The target is the mannitol/fructose-specific IIA component (Ntr-type) of a phosphotransferase system, a family of bacterial proteins that relay phosphoryl groups. Its binding site spanned helices, a strand and neighbouring loops, mixing hydrophobic side chains with charged ones.

The target sequence: MNLVELLTPDRVCLNLPGNNKQEIIQSLLDLACATGKVSDKDAALHSVLQRESRMSTGMEFGVAIPHGKTDAVAELLAFLALKPEGVDFDALDGSRSRIFLFTLSPLARKGPHVQFLTDVSRLLTRAELREQLLTAETPQQAVDILLSGLPR

The starting design, a 94-residue minibinder: MTRAERRIERFIERFAERAPDFLASPEAFQRFLDREADRARRRLRRRGVPDPEEIIDDARLIIAAPFYLTGGRRPFPPSLRAVLEYFARAFLAA

In silico complex, binder last:
């Protein structure tokens, strides 16, 4: 699956609720469960919390990549969640996180997960694209902004 | 500096030498990660780590974001440095 197939407008949240890391992760799980594609919410939540405890997934420029490996999903699910005011997500550079690339992947599926994160991270190196995303007024607009950064 | 620390620094130096190639070619980056994963799998199995694939998969997954996000420029930013050290410890630590 590619970026266009994974990040449809229903996978976008413009104003992610939550005032701390735990609440943010809970809100991300709520977003995933709303798709109807998570067969066991507690297993999915546990997988994300376990992963995050090994090393924070909060990165530079307000970008975070929280994720879980769990057979509670049948295929890779990907979400773009925005919090323009930022939140403390224990980012490795000490910054507040504003752009969350949330993913859930089955245990046996490795390639699409890595490819998705590679593709989106290349797009997000551009500061103007990150700022445009944070001002998007609709989920479709956010998707269109991301896709405008693809080569050609 | 300990033996483990020297190996971690050498890994980071090798990665830094190839960073321009990896920025220009995600395929070259994936080949590099595949080679390092193969070396790590052999090492982890010899040490008796139960399920080395979980460690390897996690390391491959989380290195891409900070690398491409920051453009791989030196000095490496904190998240890329932390992830490279995490990768090296998972794969090289005795």
């Amino acid at each position: 699956m590619n970026l266009v197939e994974l990040l449809t407008p229903d996978r976008v949240c413009l104003n992610l609720p939550g005032n701390n890391k735990q609440e943010i992760i809970q809100s991300l799980l709520d977003l995933a469960c709303a798709t109807g594609k998570v067969s066991d919410k507690d297993a999915a939540l546990h997988s994300v919390l376990q992963r995050e405890s090994r090393m924070s997934t909060g990165m530079e420029f307000g970008v975070a990549i929280p994720h879980g490996k769990t057979d509670a999903v049948a295929e890779l699910l990907a979400f773009l969640a925005l919090k323009p005011e930022g939140v403390d997500f224990d980012a490795l550079d000490g910054s507040r996180s504003r752009i969350f690339l949330f993913t859930l992947s089955p245990l046996a599926r490795k390639g699409p997960h890595v490819q998705f994160l590679t593709d989106v991270s290349r797009l997000l190196t551009r500061a103007e694209l990150r700022e445009q995303l944070l001002t998007a007024e609709t989920p479709q607009q956010a998707v269109d902004i991301l896709l405008s950064g693809l080569p050609r | 500096m300990t033996r483990a620390e020297r190996r971690i620094e050498r890994f980071i130096e090798r990665f830094a030498e190839r960073a321009p190639d990896f920025l220009a070619s995600p395929e070259a980056f994936q080949r590099f990660l595949d080679r390092e994963a193969d070396r790590a799998r052999r090492r982890l199995r010899r040490r008796g780590v139960p399920d080395p694939e979980e460690i390897i998969d996690d390391a491959r997954l989380i290195i891409a974001a900070p690398f491409y996000l920051t453009g791989g420029r030196r000095p490496f930013p904190p998240s890329l440095r932390a992830v490279l050290e995490y990768f090296a410890r998972a794969f090289l630590a005795a």

Every structure and binding outcome here came from computation, and nothing was measured in the lab. The binder met the target mainly through its third and fourth helices. Each mutant was compared with its parent, the best design up to that point.

The first mutant combined Glu53Met, Ala65His and Tyr86Leu. In the parent, Glu53 grazed the target's Lys110, Ala65 sat against target Ile65, and Tyr86 rested on target Met55. Predicted affinity fell. Met53 and Leu86 kept much the same contacts, but His65 reached target Met59, Val63 and Ser121, while the binder's Pro66, Tyr68 and Leu69 each lost an interaction. A bulky, polar ring may have crowded its neighbours, though the changes were not separated.

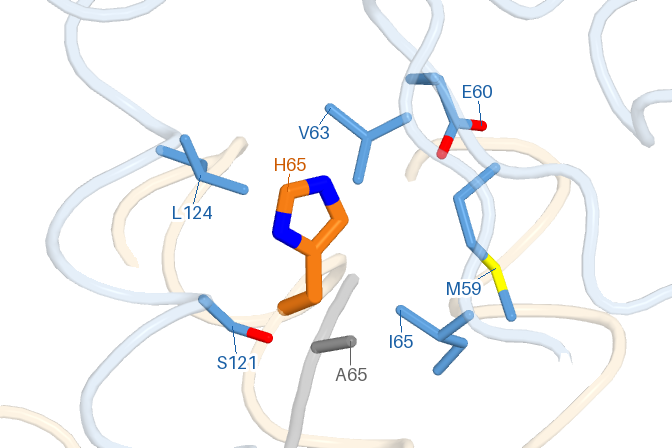
Ala65His near target Met59, Val63, Ile65 and Ser121, with the old side chain in gray, the new one in orange and target residues in blue. Throughout, dashed lines are the polar contacts of just the one model drawn; the text follows the consensus of the predictions, so the two can differ.

Pro26Ile, Leu61Ala and Leu69Tyr came next. Pro26, on the binder's second helix, touched target Arg122. On the third, Leu61 lay against target His67, His113, Val114 and Leu117, while Leu69 nestled among target Glu60, Phe61, Val63 and Leu124 and made a backbone hydrogen bond to Thr125. This mutant ranked far lower. Ile26 added target Thr118, but Ala61 hardly reached its surroundings, and Tyr69 lost the hydrogen bond. Either leucine replacement could have been costly.

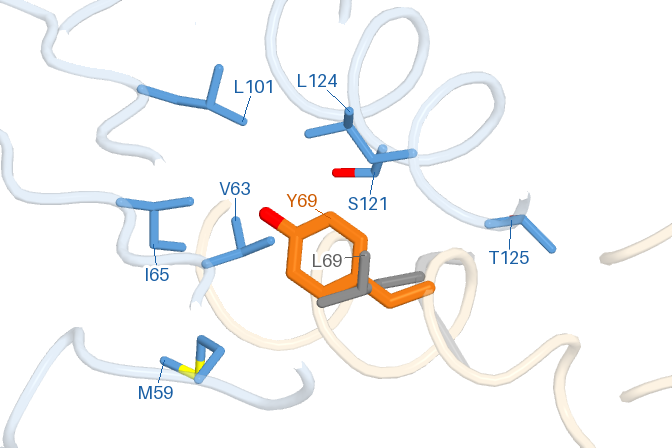
Leu69Tyr among target Val63, Ser121, Leu124 and Thr125.

Another mutant carried Gln30Ile, Glu54Gln and Asp57Thr. Gln30 only skimmed target Val114 and Thr118, whereas Glu54 and Asp57 formed salt bridges with target Arg54 and Lys110, respectively. Predicted affinity dropped sharply. Ile30 stayed peripheral, Gln54 lay against target Arg54 without a charge pair, and the binder's Thr57 touched target Lys69 instead of Lys110. Removing both acids beside this basic surface may have been expensive, but no single change could be blamed.

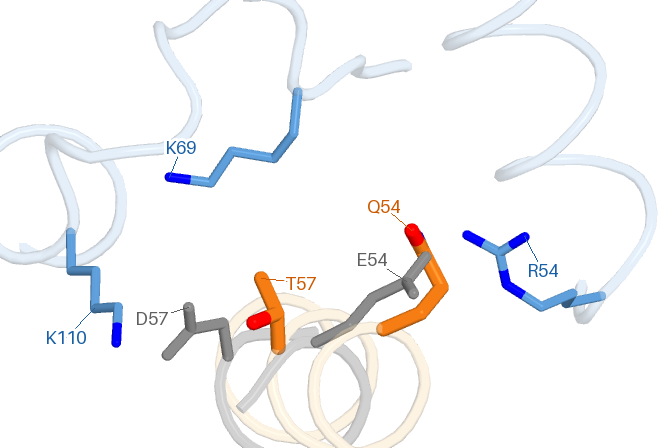
Asp57Thr and Glu54Gln beside target Arg54, Lys69 and Lys110.

Leu61Asn, made alone, put an amide in place of the leucine that touched target His67, His113, Val114 and Leu117. The ranking was essentially unchanged. Asn61 gave up most of that packing but hydrogen-bonded to target His113, and the binder's Ile62 picked up target Met59. These gains plausibly offset the loss, in a spot where histidines offer polar partners.

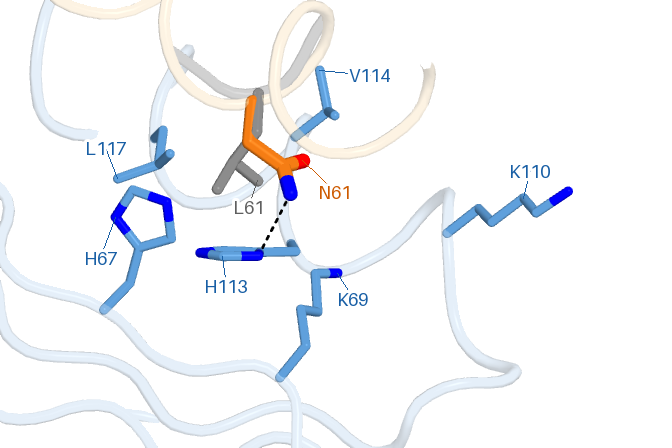
Leu61Asn near target His67, His113, Val114 and Leu117.

Leu69Gly removed the side chain that sat among target Glu60, Phe61, Val63 and Leu124 at the end of the binder's third helix. The result was a steep fall in predicted affinity. Gly69 only brushed target Phe61 and Thr125, the backbone hydrogen bond disappeared, and the binder's Pro77, Pro78 and Ser79 each lost a contact. The leucine probably both filled a hydrophobic pocket and helped seat the nearby loop and fourth helix.

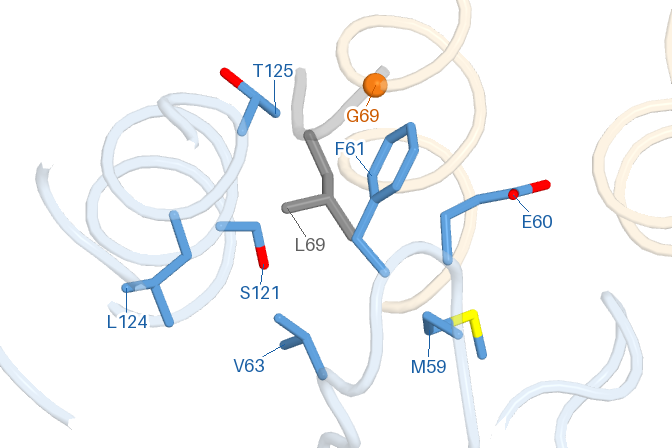
Leu69Gly facing target Phe61, Val63, Leu124 and Thr125.

On the binder's fourth helix, Ala82Val enlarged a residue that scarcely reached target Met55 and Leu92. Predicted affinity held steady. Val82 did settle against both, so the contacts alone did not explain the lack of benefit, and the change was not kept.

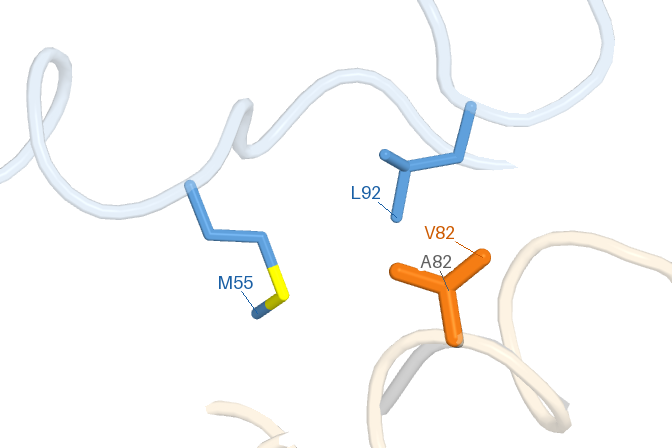
Ala82Val next to target Met55 and Leu92.

Leu69Arg swapped the leucine beside target Phe61, Val63 and Leu124 for a long, positively charged side chain. It ranked far below the parent. The prediction could not settle on a reliable binding arrangement, leaving no new contacts to interpret. Burying a charge in a hydrophobic pocket is costly, and with the glycine result this suggested a need for a well-fitting nonpolar residue.

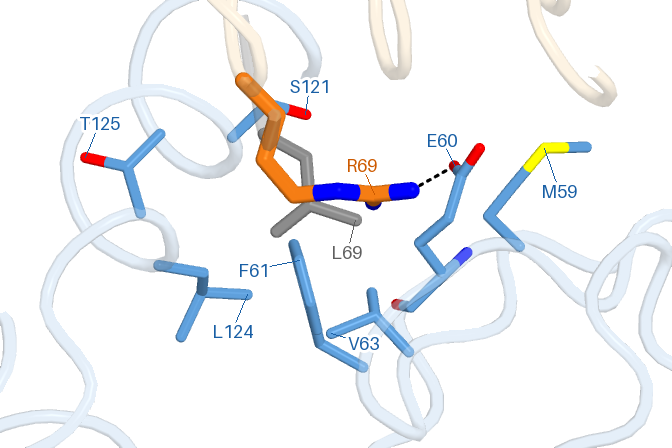
Leu69Arg with target Glu60, Phe61, Val63 and Leu124.

Gln30Leu, Glu54Ala and Ala65Ile were tried together, altering a glancing contact with target Val114 and Thr118, the salt bridge to target Arg54, and the packing against target Ile65. The mutant ranked level with its parent. Leu30 remained marginal, Ala54 had no steady partner, and the binder's new Ile65 extended to target Leu117. Either the salt bridge was worth little or the extra packing made up for it.

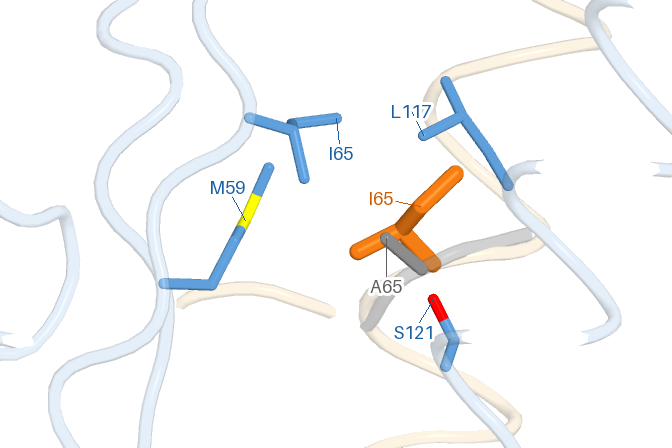
Ala65Ile near target Met59, Ile65, Leu117 and Ser121.

Glu54Leu, on its own, replaced the third-helix acid paired with target Arg54. Predicted affinity rose, and this mutant became the parent. Leu54 lay against target Lys69, whose long hydrocarbon stem can support nonpolar packing. An exposed salt bridge competes with water and often yields little, so the trade was probably favourable. Alanine had made no such contact, perhaps because it was too short.

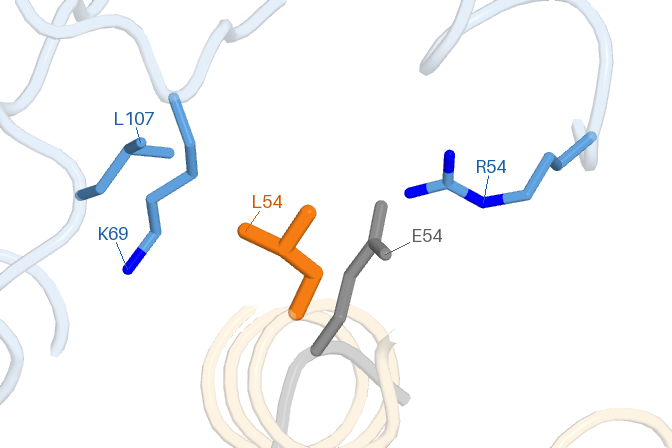
Glu54Leu among target Arg54, Lys69 and Leu107.

Asp57Glu, Ile62Met and Val83Ala were then added. In the new parent, Asp57 touched target Lys110 without a salt bridge, Ile62 only skirted target Arg51 and the loop around Met55, and Val83 rested on that methionine. The combination ranked higher, and all three changes were carried forward. Glu57 formed a salt bridge with target Lys69 while still touching Lys110. Met62 fitted against target Arg51, Met55, Thr57, Ile65 and His67, and Ala83 largely withdrew from Met55. Elsewhere, the binder's Arg60 met target Val114, Leu69 met target Met59, and Tyr68 gained a backbone hydrogen bond to target Thr125. The longer acid and flexible methionine may have reached where their predecessors could not, although the credit belonged to the set.

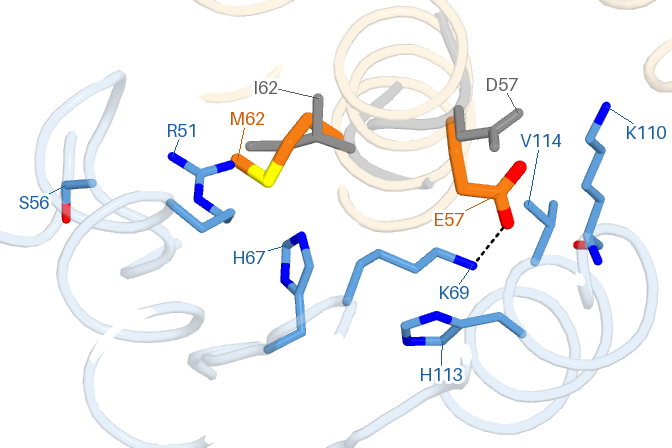
Ile62Met and Asp57Glu near target Arg51, His67, Lys69 and Lys110.

Tyr86Gln took away the fourth-helix ring that leaned on target Met55. There was no clear shift in predicted affinity. Gln86 just grazed target Arg54 and Met55, while the binder's Glu53 gained target Lys110 and Met62 lost target His67. The ring appeared to contribute little.

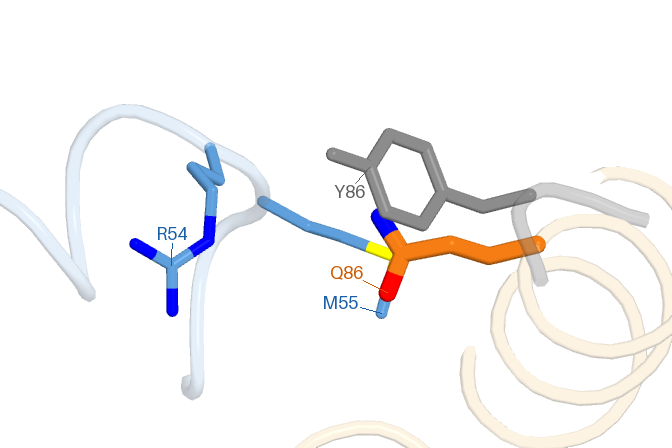
Tyr86Gln beside target Arg54 and Met55.

Asp58Glu, Tyr68Ile and Tyr86Phe made up the next mutant. Asp58 formed salt bridges with target Arg51 and Arg54 and a hydrogen bond with His67. Tyr68 lay on target Thr118 and Arg122, with its backbone bond to Thr125, and Tyr86 touched target Met55. Together the changes lowered predicted affinity. Glu58 kept target Arg51 and His67 but lost Arg54, Ile68 gained target Ser121 but lost Thr118 and Thr125, and Phe86 moved to target Arg54. The binder's Met62 also slipped off target Thr57 and Ile65. The longer acid or the missing ring at 68 may have disturbed the fit, but neither was tested alone.

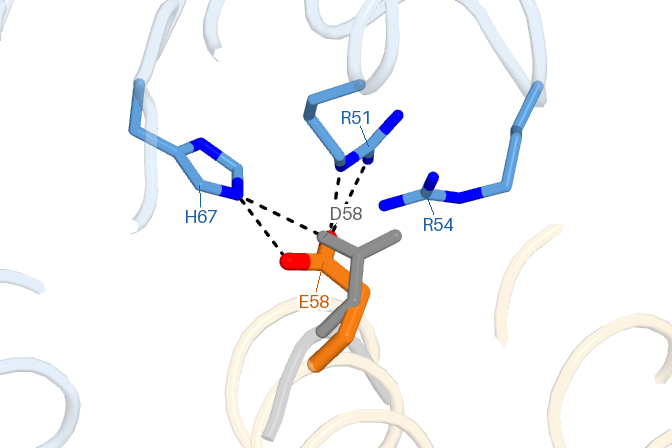
Asp58Glu with target Arg51, Arg54 and His67.

Pro66Ser changed a third-helix proline that sat on target Met59. It ranked about even with the parent. Ser66 made only faint contact with target Met59 and Glu60, and the binder's Asp58 and Met62 lost their interactions with target His67. Meanwhile, Met62 reached target Met59 and the binder's Ala82 reached target Leu92, which may have compensated.

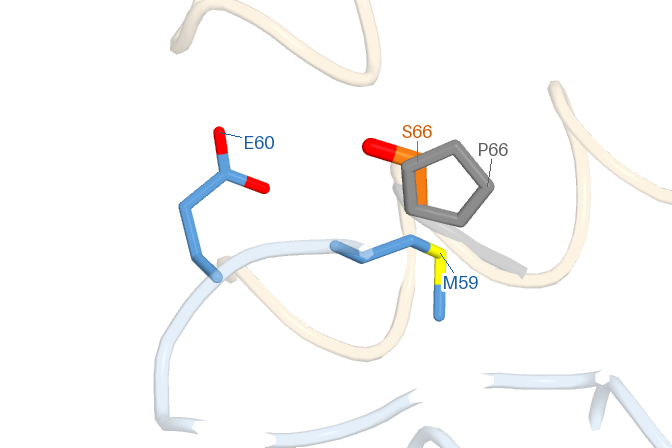
Pro66Ser near target Met59 and Glu60.

Pro26Glu placed an acid on the binder's second helix, where the proline had touched target Arg122. Predicted affinity stayed where it was. Glu26 formed a salt bridge with that arginine, and the binder's Glu57 shifted toward target Gly111, His113 and Val114. As at position 54, a charge pair at the edge seemed to be worth little.

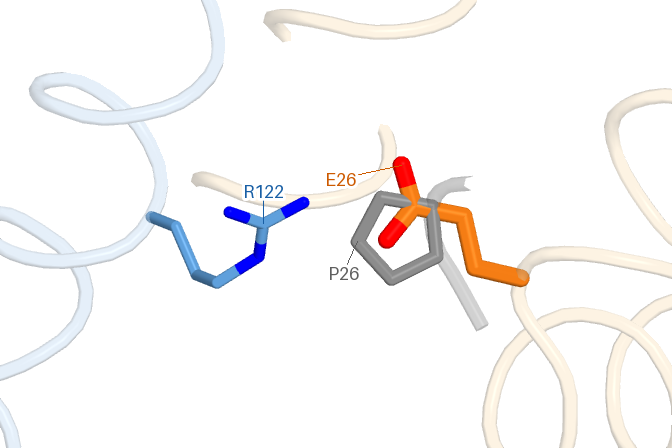
Pro26Glu beside target Arg122.

Glu85Arg reversed the charge of a fourth-helix residue that had no steady contact with the target. The ranking did not appreciably move. Arg85 found no partner either, which probably explained the indifference. The binder's Glu57 shifted just as it had with Pro26Glu, so that movement may have reflected variation between predictions.

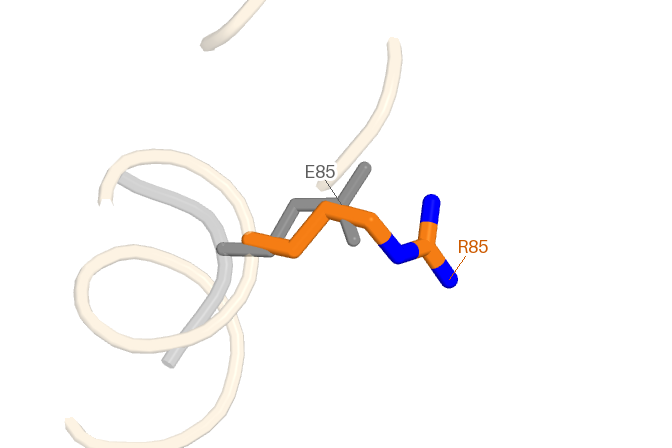
Glu85Arg, with no target residue close enough to be drawn.

Tyr86Thr put a small polar residue in place of the ring on target Met55. Predicted affinity was again comparable to the parent's. Thr86 hardly reached the methionine, and the binder's Met62 lost target His67. Like glutamine, threonine suggested that this position did not need an aromatic side chain.

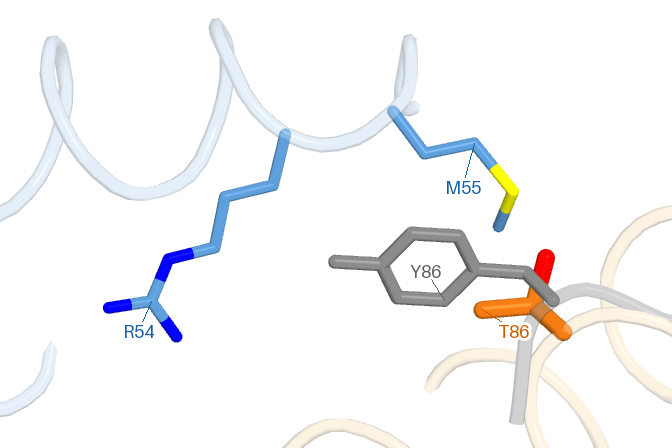
Tyr86Thr near target Arg54 and Met55.

The best design overall carried Glu54Leu, Asp57Glu, Ile62Met and Val83Ala. It ranked far higher than the starting design, with a confidently predicted interface in which Leu54 also touched target Leu107.

Its sequence: MTRAERRIERFIERFAERAPDFLASPEAFQRFLDREADRARRRLRRRGVPDPELIIEDARLMIAAPFYLTGGRRPFPPSLRAALEYFARAFLAA

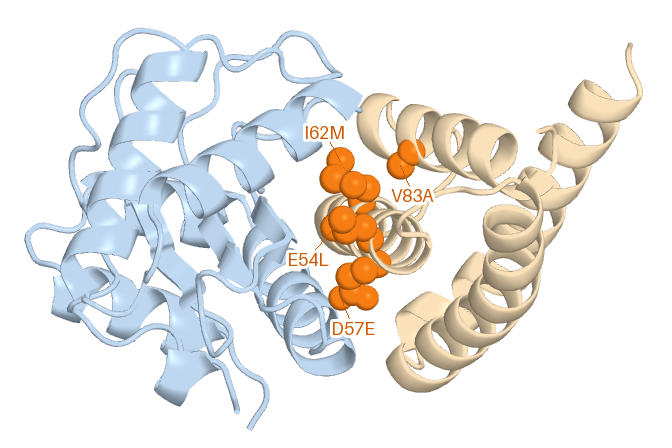
The final complex, with the target in pale blue, the binder in pale orange and side chains that differ from the start as orange spheres.

For this target, the predictions favored an interface carried by the binder's third helix. The clearest preference was for leucine at 69, tucked against target Phe61, Val63 and Leu124, where both glycine and arginine were heavily penalized. They also favored leucine over glutamate at 54, beside target Lys69. Glutamate at 57 to pair with that lysine and methionine at 62 to reach the target's Met55 loop were favored as a set with alanine at 83.

Asp58, facing the target's arginines, and Tyr68, lying along a target helix, looked worth keeping, though the evidence came only from combined changes. The same caveat applied to avoiding histidine at 65 and the joint loss of acids at 54 and 57. Position 61 accepted leucine or a hydrogen-bonding asparagine, and the single changes at 26, 66, 82, 85 and 86 made little predicted difference. Extra contacts around the rim earned little, so the modelled priorities were a filled hydrophobic pocket and side chains long enough to reach their partners along the third helix.